# Designing an antibody Fv against a PepSY domain-containing protein

The target was a PepSY domain-containing protein from Thermotogota, possibly just one domain of it. Its site consisted mostly of strands and loops, with a helix at one side, and mixed acidic, basic and hydrophobic side chains. All structures and binding outcomes here were computed, not measured.

Target sequence: MLLLLALMSTYSLSLVREASIVLHLRLENTLKYITVESALKVLAFSRDHQKPVELELNGYLLKTYKDGNKWYIKIEKDGIREIYSE

Starting Fv: VH: EVQLLESGGGLVQPGGSLRLSCAASGFPFSLSYMSWVRQAPGKGLEWVSSISAIEGRTYYADSVKGRFTISRDNSKNTLYLQMNSLRAEDTAVYYCARLRGLVIFIDDLEAVWGQGTTVTVSS VL: QAVLTQPASLSASPGASASLTCTLRSGNDIGIDDVYWYQQKPGSPPQYLLRYQNDSDKQQGSGVPSRFSGSKDASANAGILLISGLQSEDEADYYCMIDLSHRAVFGGGTKLTVL

Co-folded model of the target and the binder:
């Protein structure tokens, strides 16, 4: 316990903060990748039922829509807006 | 029958606090994305805050972020808005709304609004 | 600049049509957004009218007369609510809404007068 407190005091808060930032960025990228993989399944589910679907996954808003004979899925989070189709 | 009933409005001084409640019935509240929308006297609708169903994520308008906290109690079918550090510009009718559901087909849900509860912030 | 812009007021005669616009500011494309429309009468909460994404993907609210319809004007980057065969009961405030991520964004509202 005392050793851990000493290590935290000799390692600047900037080092702890930098490690937290890197971990956060890795998590966000992983969540986006998983979300895009899941979005393609949501799109297929929506197409198979011929009904638009809305859900939230990993902080992303997923919405499907039909345009003509083709189905699309929009994913959105904090200024990121991407559209996928089959 | 789908119903949303707000309560907890009143007169409060600037800097004060107030907690709004919204009792929900007639739909699966625990699966619904719930929102607060306010309307200042003679003005338009302004989105205040939302809370998602599954992940329980919270979202706030910039004008209230840091001062207001949205929460829900699914066992009581109740939505809450804790309002702190109130300002005169927070004076409005506050509506509880189910603007969308995030677990199901979009067209299976229609927006429903409560009757509103009035918050007046004045000296 | 407001995200969604609606004219503050519009007047039309009984039996005529009113076209209410909801313009999304540049930098975003209304073509990929569901546009929701609400009616509000004095002293009452808003009531859902309809949702419009495109002609293949839209919804009329329960009990909403078919004379209410949605469309989009891509060149103006706008959603449109068309009310045909205007009746005196259509006099109300009308709001458009879109979802930008998890934010529900409302237009400023249009007061429709039927006279």
């Amino acid at each position: 316990m005392l050793l851990l407190l000493a290590l935290m005091s000799t390692y600047s808060l900037s080092l702890v903060r930098e490690a937290s930032i890197v971990l956060h960025l890795r998590l966000e990228n992983t969540l986006k990748y998983i979300t895009v993989e899941s979005a393609l399944k949501v799109l297929a589910f929506s197409r198979d039922h011929q009904k638009p679907v809305e859900l939230e996954l990993n902080g992303y808003l997923l919405k499907t829509y039909k345009d003509g004979n083709k189905w699309y899925i929009k994913i959105e989070k904090d200024g990121i807006r991407e559209i996928y189709s089959e | 029958e789908v119903q949303l009933l707000e309560s907890g409005g009143g007169l409060v001084q600037p800097g004060g606090s107030l907690r709004l409640s919204c009792a929900a019935s007639g739909f699966p509240f625990s699966l619904s994305y719930m929102s607060w929308v306010r309307q200042a006297p003679g003005k338009g609708l302004e989105w205040v805050s939302s809370i998602s169903a599954i992940e329980g994520r919270t979202y706030y308008a910039d004008s209230v972020k840091g001062r207001f906290t949205i929460s829900r109690d699914n066992s009581k079918n109740t939505l809450y808005l804790q309002m702190n550090s109130l300002r005169a510009e927070d004076t409005a009718v506050y509506y509880c709304a189910r603007l969308r559901g995030l677990v199901i087909f979009i067209d299976d849900l229609e927006a429903v609004w409560g009757q509103g509860t009035t918050v007046t912030v004045s000296s | 600049q407001a995200v969604l812009t609606q004219p503050a007021s519009l007047s039309a005669s009984p039996g005529a049509s009113a076209s209410l616009t909801c313009t999304l500011r540049s930098g975003n494309d209304i073509g990929i957004d569901d546009v929701y429309w609400y009616q509000q009468k004095p002293g009452s909460p808003p009531q859902y009218l309809l949702r419009y994404q495109n002609d293949s993907d839209k919804q009329q609210g329960s009990g909403v007369p078919s004379r209410f319809s949605g469309s989009k004007d891509a060149s103006a980057n706008a959603g449109i609510l068309l009310i045909s065969g205007l009746q005196s009961e259509d006099e109300a405030d009308y709001y458009c809404m879109i979802d930008l991520s998890h934010r529900a964004v409302f237009g400023g509202g249009t007061k429709l007068t039927v006279l």

Numbering runs sequentially along each chain, not by an antibody scheme. Binder residues are marked heavy or light.

In the starting model, the heavy chain faced target E54 and E56 and reached the helix at target F45 and H49. The light chain covered target Y65 and the basic target residues K63, K74 and R81.

## Round 1: light I32A

Light I32A, in CDR-L1, was expected to leave affinity about the same. Isoleucine had packed against target K74, R81 and I83. Alanine gave up that packing but kept the backbone hydrogen bond to target K74, suggesting that the hydrophobic bulk added little. The starting design remained the current lead.

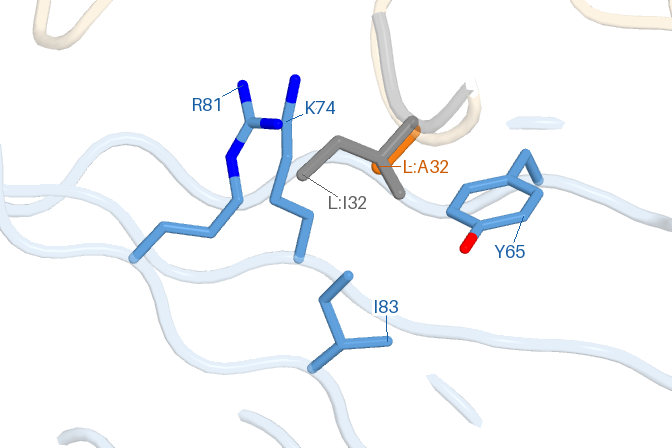
Light I32A near target Y65, K74, R81 and I83, with the old side chain gray, the new one orange and target residues blue. In every panel, a dashed line is a polar contact in that particular model; the text follows the consensus of the predictions, so the two can differ.

## Round 2: light I32E

Light I32E made no appreciable difference to predicted affinity. Glutamate kept the backbone hydrogen bond, lay against target R81 and I83, and formed a salt bridge with the arginine. Packing on target K74 was lost, which may have offset the new charge pair. The change was not kept.

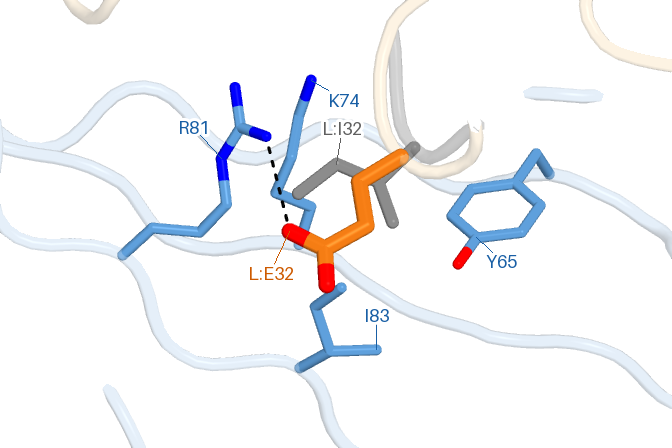
Light I32E beside target Y65, K74, R81 and I83.

## Round 3: light N28D

With light N28D, also in CDR-L1, affinity was expected to hold steady. Both asparagine and aspartate only grazed target R81, so the added charge was probably too peripheral to matter. The current lead stayed as it was.

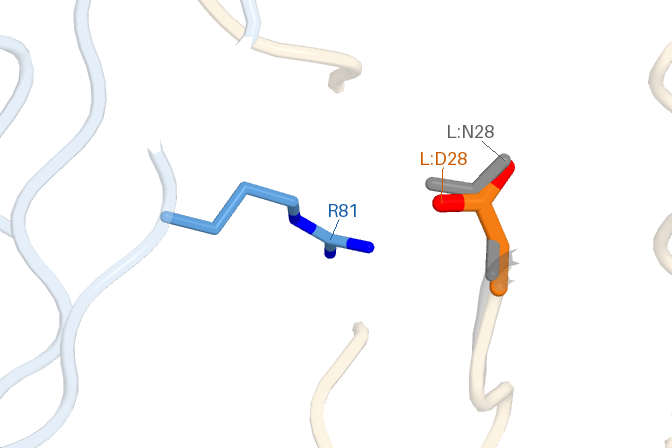
Light N28D shown with target R81.

## Round 4: light L100H

Light L100H, in CDR-L3, was predicted to be roughly neutral for binding. Leucine had made only glancing contact with target E76 and R81, whereas histidine rested against the arginine. Next door, light D99 lost its salt bridge to target K63, perhaps cancelling any benefit. The leucine was retained.

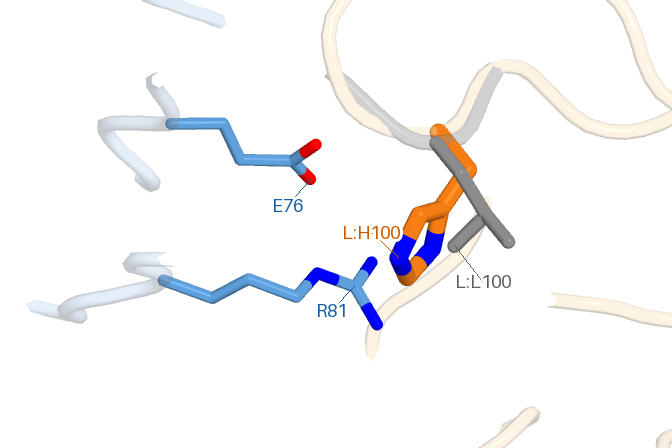
Light L100H near target E76 and R81.

## Round 5: light N54S/S56E

The paired CDR-L2 change light N54S/S56E was expected to enhance affinity. Like the asparagine before it, light S54 hydrogen-bonded to the backbone of target K66 and touched target D67. Light E56 preserved the contact with target K66 and the hydrogen bond to the backbone of target G68. It also packed against that glycine, although it brought a negative charge close to target D67.

Elsewhere, light I32 gained contact with target Y65, and light D57 with target K66. A closer fit may have outweighed the repulsion, but neither change was tested alone. Both entered the current lead.

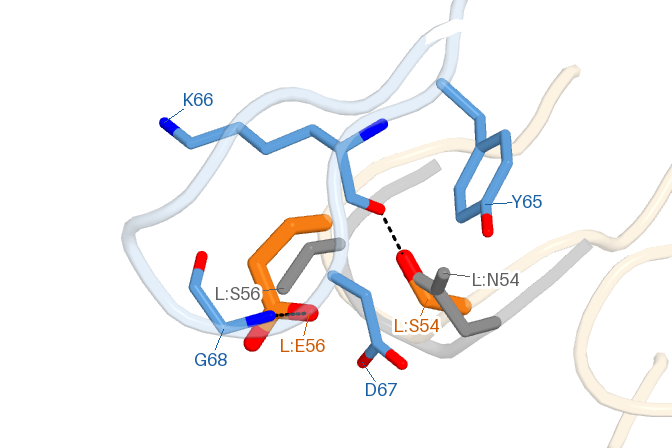
Light N54S/S56E alongside target Y65, K66, D67 and G68.

## Round 6: heavy V103G

Predicted affinity rose with heavy V103G, in CDR-H3. Valine had scarcely reached target E54 and L55, while glycine made a backbone-to-backbone hydrogen bond with target E54. Glycine allows conformations that a branched residue resists, and it probably let the loop settle against the target strand. The change was carried forward.

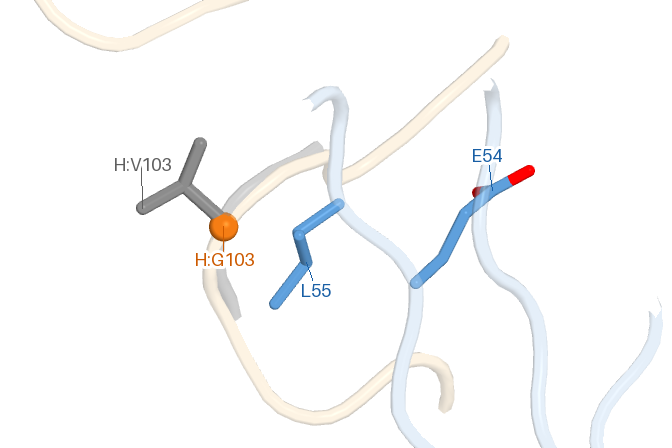
Heavy V103G next to target E54 and L55.

## Round 7: heavy I106P

Heavy I106P, in the same loop, was expected to reduce affinity sharply. Isoleucine had shared a backbone hydrogen bond with target P52 and packed against target P52, V53, E54 and K63. Proline, which has no backbone NH to donate, kept only the packing on target P52.

Neighboring heavy F105 also lost contact with target H49 and V53, suggesting that the disruption spread along the loop. The current lead kept its isoleucine.

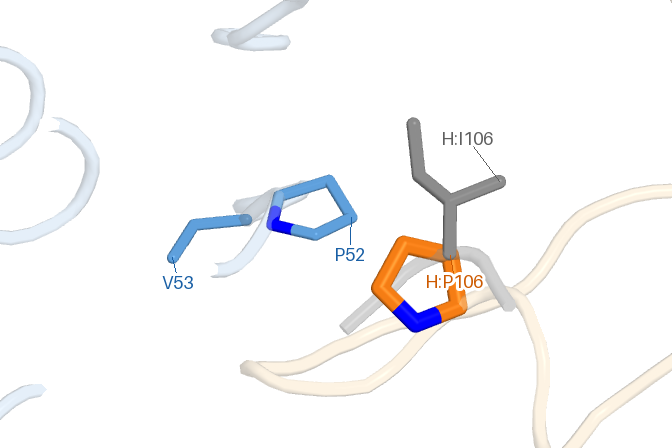
Heavy I106P near target P52 and V53, with the old binder laid onto the new pose.

## Round 8: light I32E

Tried again on the updated lead, light I32E was now expected to enhance affinity. Glutamate gave up the isoleucine's packing on target Y65 and K74 and gained a salt bridge to target R81. The backbone hydrogen bond to target K74 and the packing on target R81 and I83 survived.

The glutamate made the same contacts as in round 2, so they do not explain the different outcome. Its value apparently depended on the changes adopted in between. This variant became the current lead.

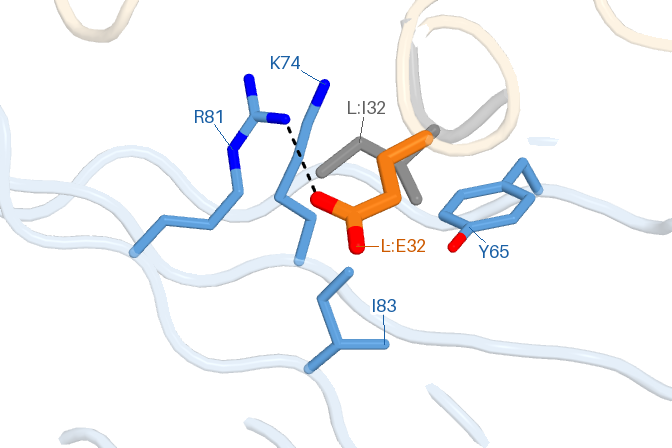
Light I32E among target Y65, K74, R81 and I83.

## Round 9: light D57L

A large drop in affinity was predicted for light D57L, in CDR-L2. Aspartate had touched target P52 and K66 and hydrogen-bonded to the lysine's backbone. Leucine packed against target P52 and Y65, but its side chain could not replace that bond. Heavy L102 also lost its packing on target E54, L55 and L61, hinting at a wider shift. The change was dropped.

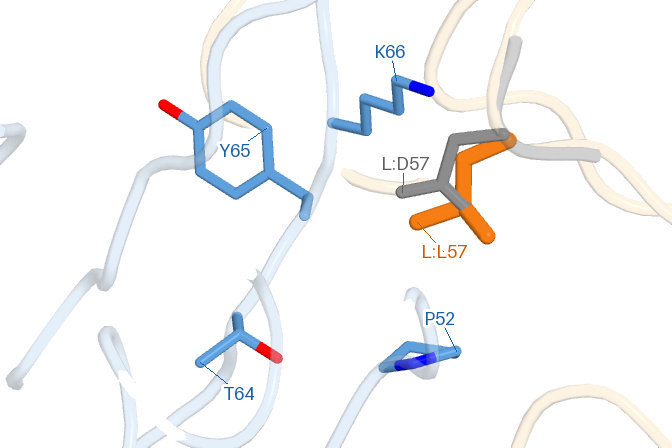
Light D57L with target P52, T64, Y65 and K66.

## Round 10: light Q53D

Light Q53D, also in CDR-L2, was expected to reduce affinity greatly. Glutamine had lain against target Y65. The variant could not be placed reliably on the target, so its contacts were unknown. A shorter, charged side chain may have been a poor partner for the aromatic ring. The current lead was unchanged.

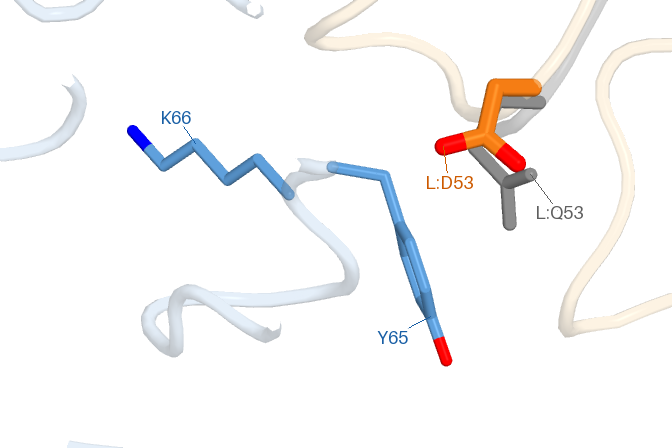
Light Q53D near target Y65 and K66, with the variant laid onto the earlier design's pose.

## Round 11: light Q53V

Light Q53V lowered predicted affinity. Valine still packed against target Y65, so that contact alone did not explain the result. Heavy L102 lost contact with target L61, though other contacts formed. Valine and aspartate are both shorter than glutamine, so the position may favor its reach and neutral amide. Glutamine stayed.

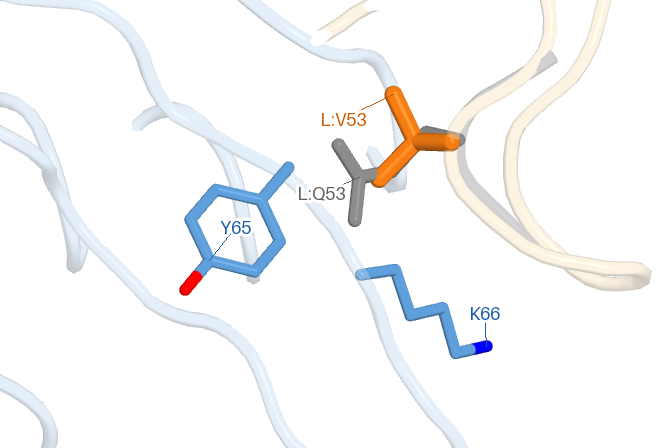
Light Q53V beside target Y65 and K66.

## Round 12: heavy R100W

The CDR-H3 change heavy R100W was expected to reduce affinity. Arginine had formed a salt bridge with target E54 and leaned on target L61, whereas tryptophan only packed against the glutamate. Heavy L102 lost its packing too. A new salt bridge from heavy R57 to target E56 apparently did not compensate, and the change was set aside.

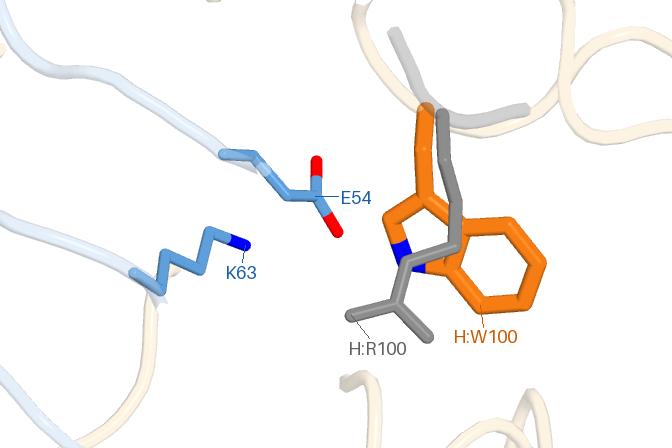
Heavy R100W near target E54 and K63, with the old binder superimposed on the new pose.

## Round 13: light D57Y

Modelled binding was far weaker with light D57Y. Tyrosine lay against target P52, K63 and Y65 but lacked the aspartate's hydrogen bond to the backbone of target K66. Farther away, heavy Y59 lost its hydrogen bond to target E56, and heavy F105 its contact with target F45. As with leucine, a larger side chain seemed unable to replace a short polar anchor. The aspartate was retained.

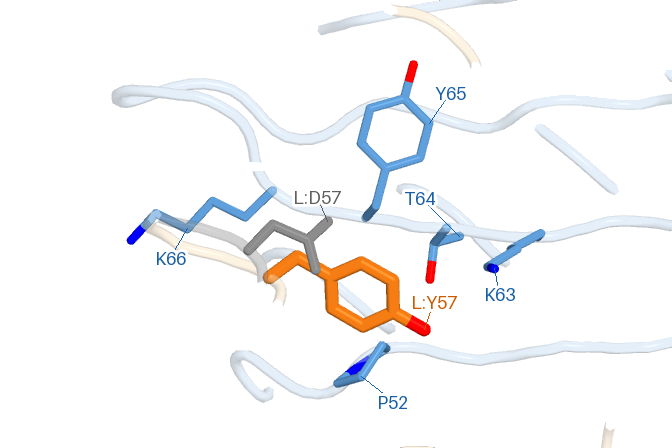
Light D57Y with target P52, K63, T64, Y65 and K66, the old binder overlaid on the new pose.

## Round 14: light D33E/D99S

Together, light D33E/D99S were expected to reduce affinity substantially. In CDR-L1, light E33 maintained the salt bridges to target K74 and R81. In CDR-L3, light S99 lost the salt bridge to target K63 and only brushed target E76 and R81, though it also removed a like-charge approach to target E54.

The missing bridge was a plausible cause, but it had also vanished in rounds 1 and 4 without a net penalty, and neither change was isolated. The pair was not adopted.

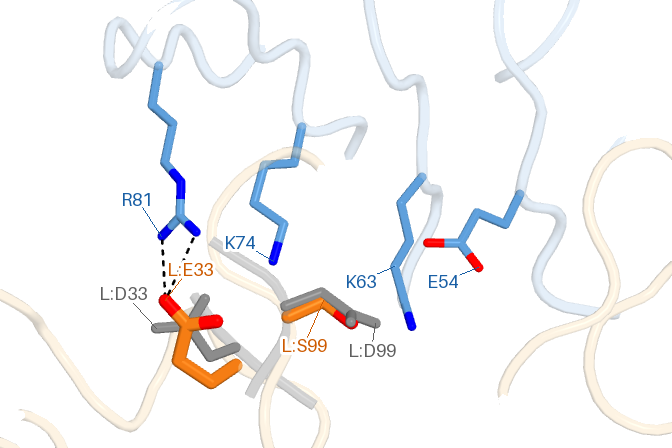
Light D33E/D99S shown with target E54, K63, K74 and R81.

## Round 15: heavy L102D

Heavy L102D, in CDR-H3, left expected affinity essentially unchanged. Leucine's packing on target E54, L55 and L61 gave way to a hydrogen bond to the backbone of target E56, close to that residue's negative charge. Heavy I104 also gained a backbone hydrogen bond with target E54. Gains and losses seemed to balance, and the current lead stood.

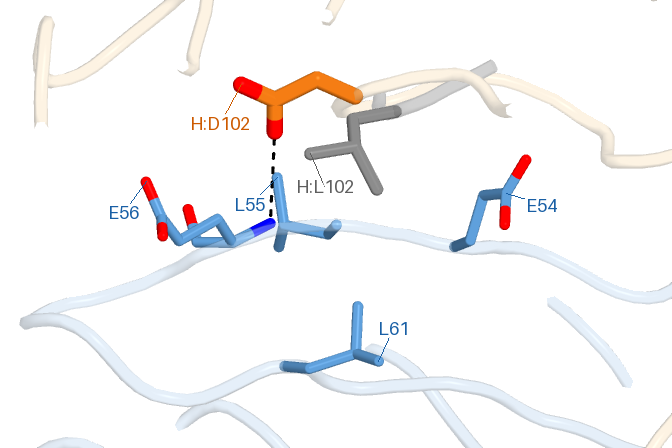
Heavy L102D beside target E54, L55, E56 and L61.

## Heavy V103G with light I32E/N54S/S56E

The best design overall came from round 8 and was predicted to bind far better than the starting Fv, with a confidently modelled interface.

Final Fv: VH: EVQLLESGGGLVQPGGSLRLSCAASGFPFSLSYMSWVRQAPGKGLEWVSSISAIEGRTYYADSVKGRFTISRDNSKNTLYLQMNSLRAEDTAVYYCARLRGLGIFIDDLEAVWGQGTTVTVSS VL: QAVLTQPASLSASPGASASLTCTLRSGNDIGEDDVYWYQQKPGSPPQYLLRYQSDEDKQQGSGVPSRFSGSKDASANAGILLISGLQSEDEADYYCMIDLSHRAVFGGGTKLTVL

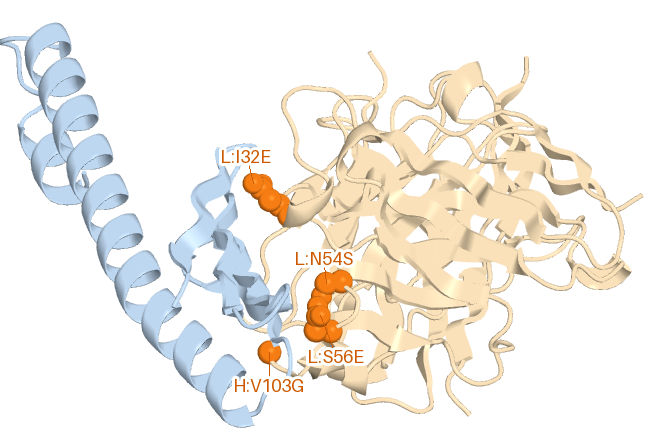
The whole final complex, with the target pale blue, the binder pale orange and side chains that differ from the start as orange spheres.

On the heavy side, the predictions favored a CDR-H3 that paired its backbone with target P52 and E54, using isoleucine at heavy 106 and glycine at heavy 103. They preferred a positive side chain at heavy 100, opposite target E54. Aromatic heavy F105 covered the target helix, and heavy S52 and Y59 hydrogen-bonded to target E56, though these residues were never varied.

On the light side, the favored design set acidic residues at light 32, 33, 34 and 99 against target K63, K74 and R81, with the benefit of light E32 depending on context. Along target Y65 to G68, the predictions favored glutamine at light 53, a short hydrogen-bonding aspartate at light 57, and light S54 and E56 as a pair.

Light 28, light 100 and heavy 102 tolerated the changes tried. The predictions argued against proline at heavy 106, tryptophan at heavy 100, bulky replacements at light 57, shorter side chains at light 53, and the light D33E/D99S combination.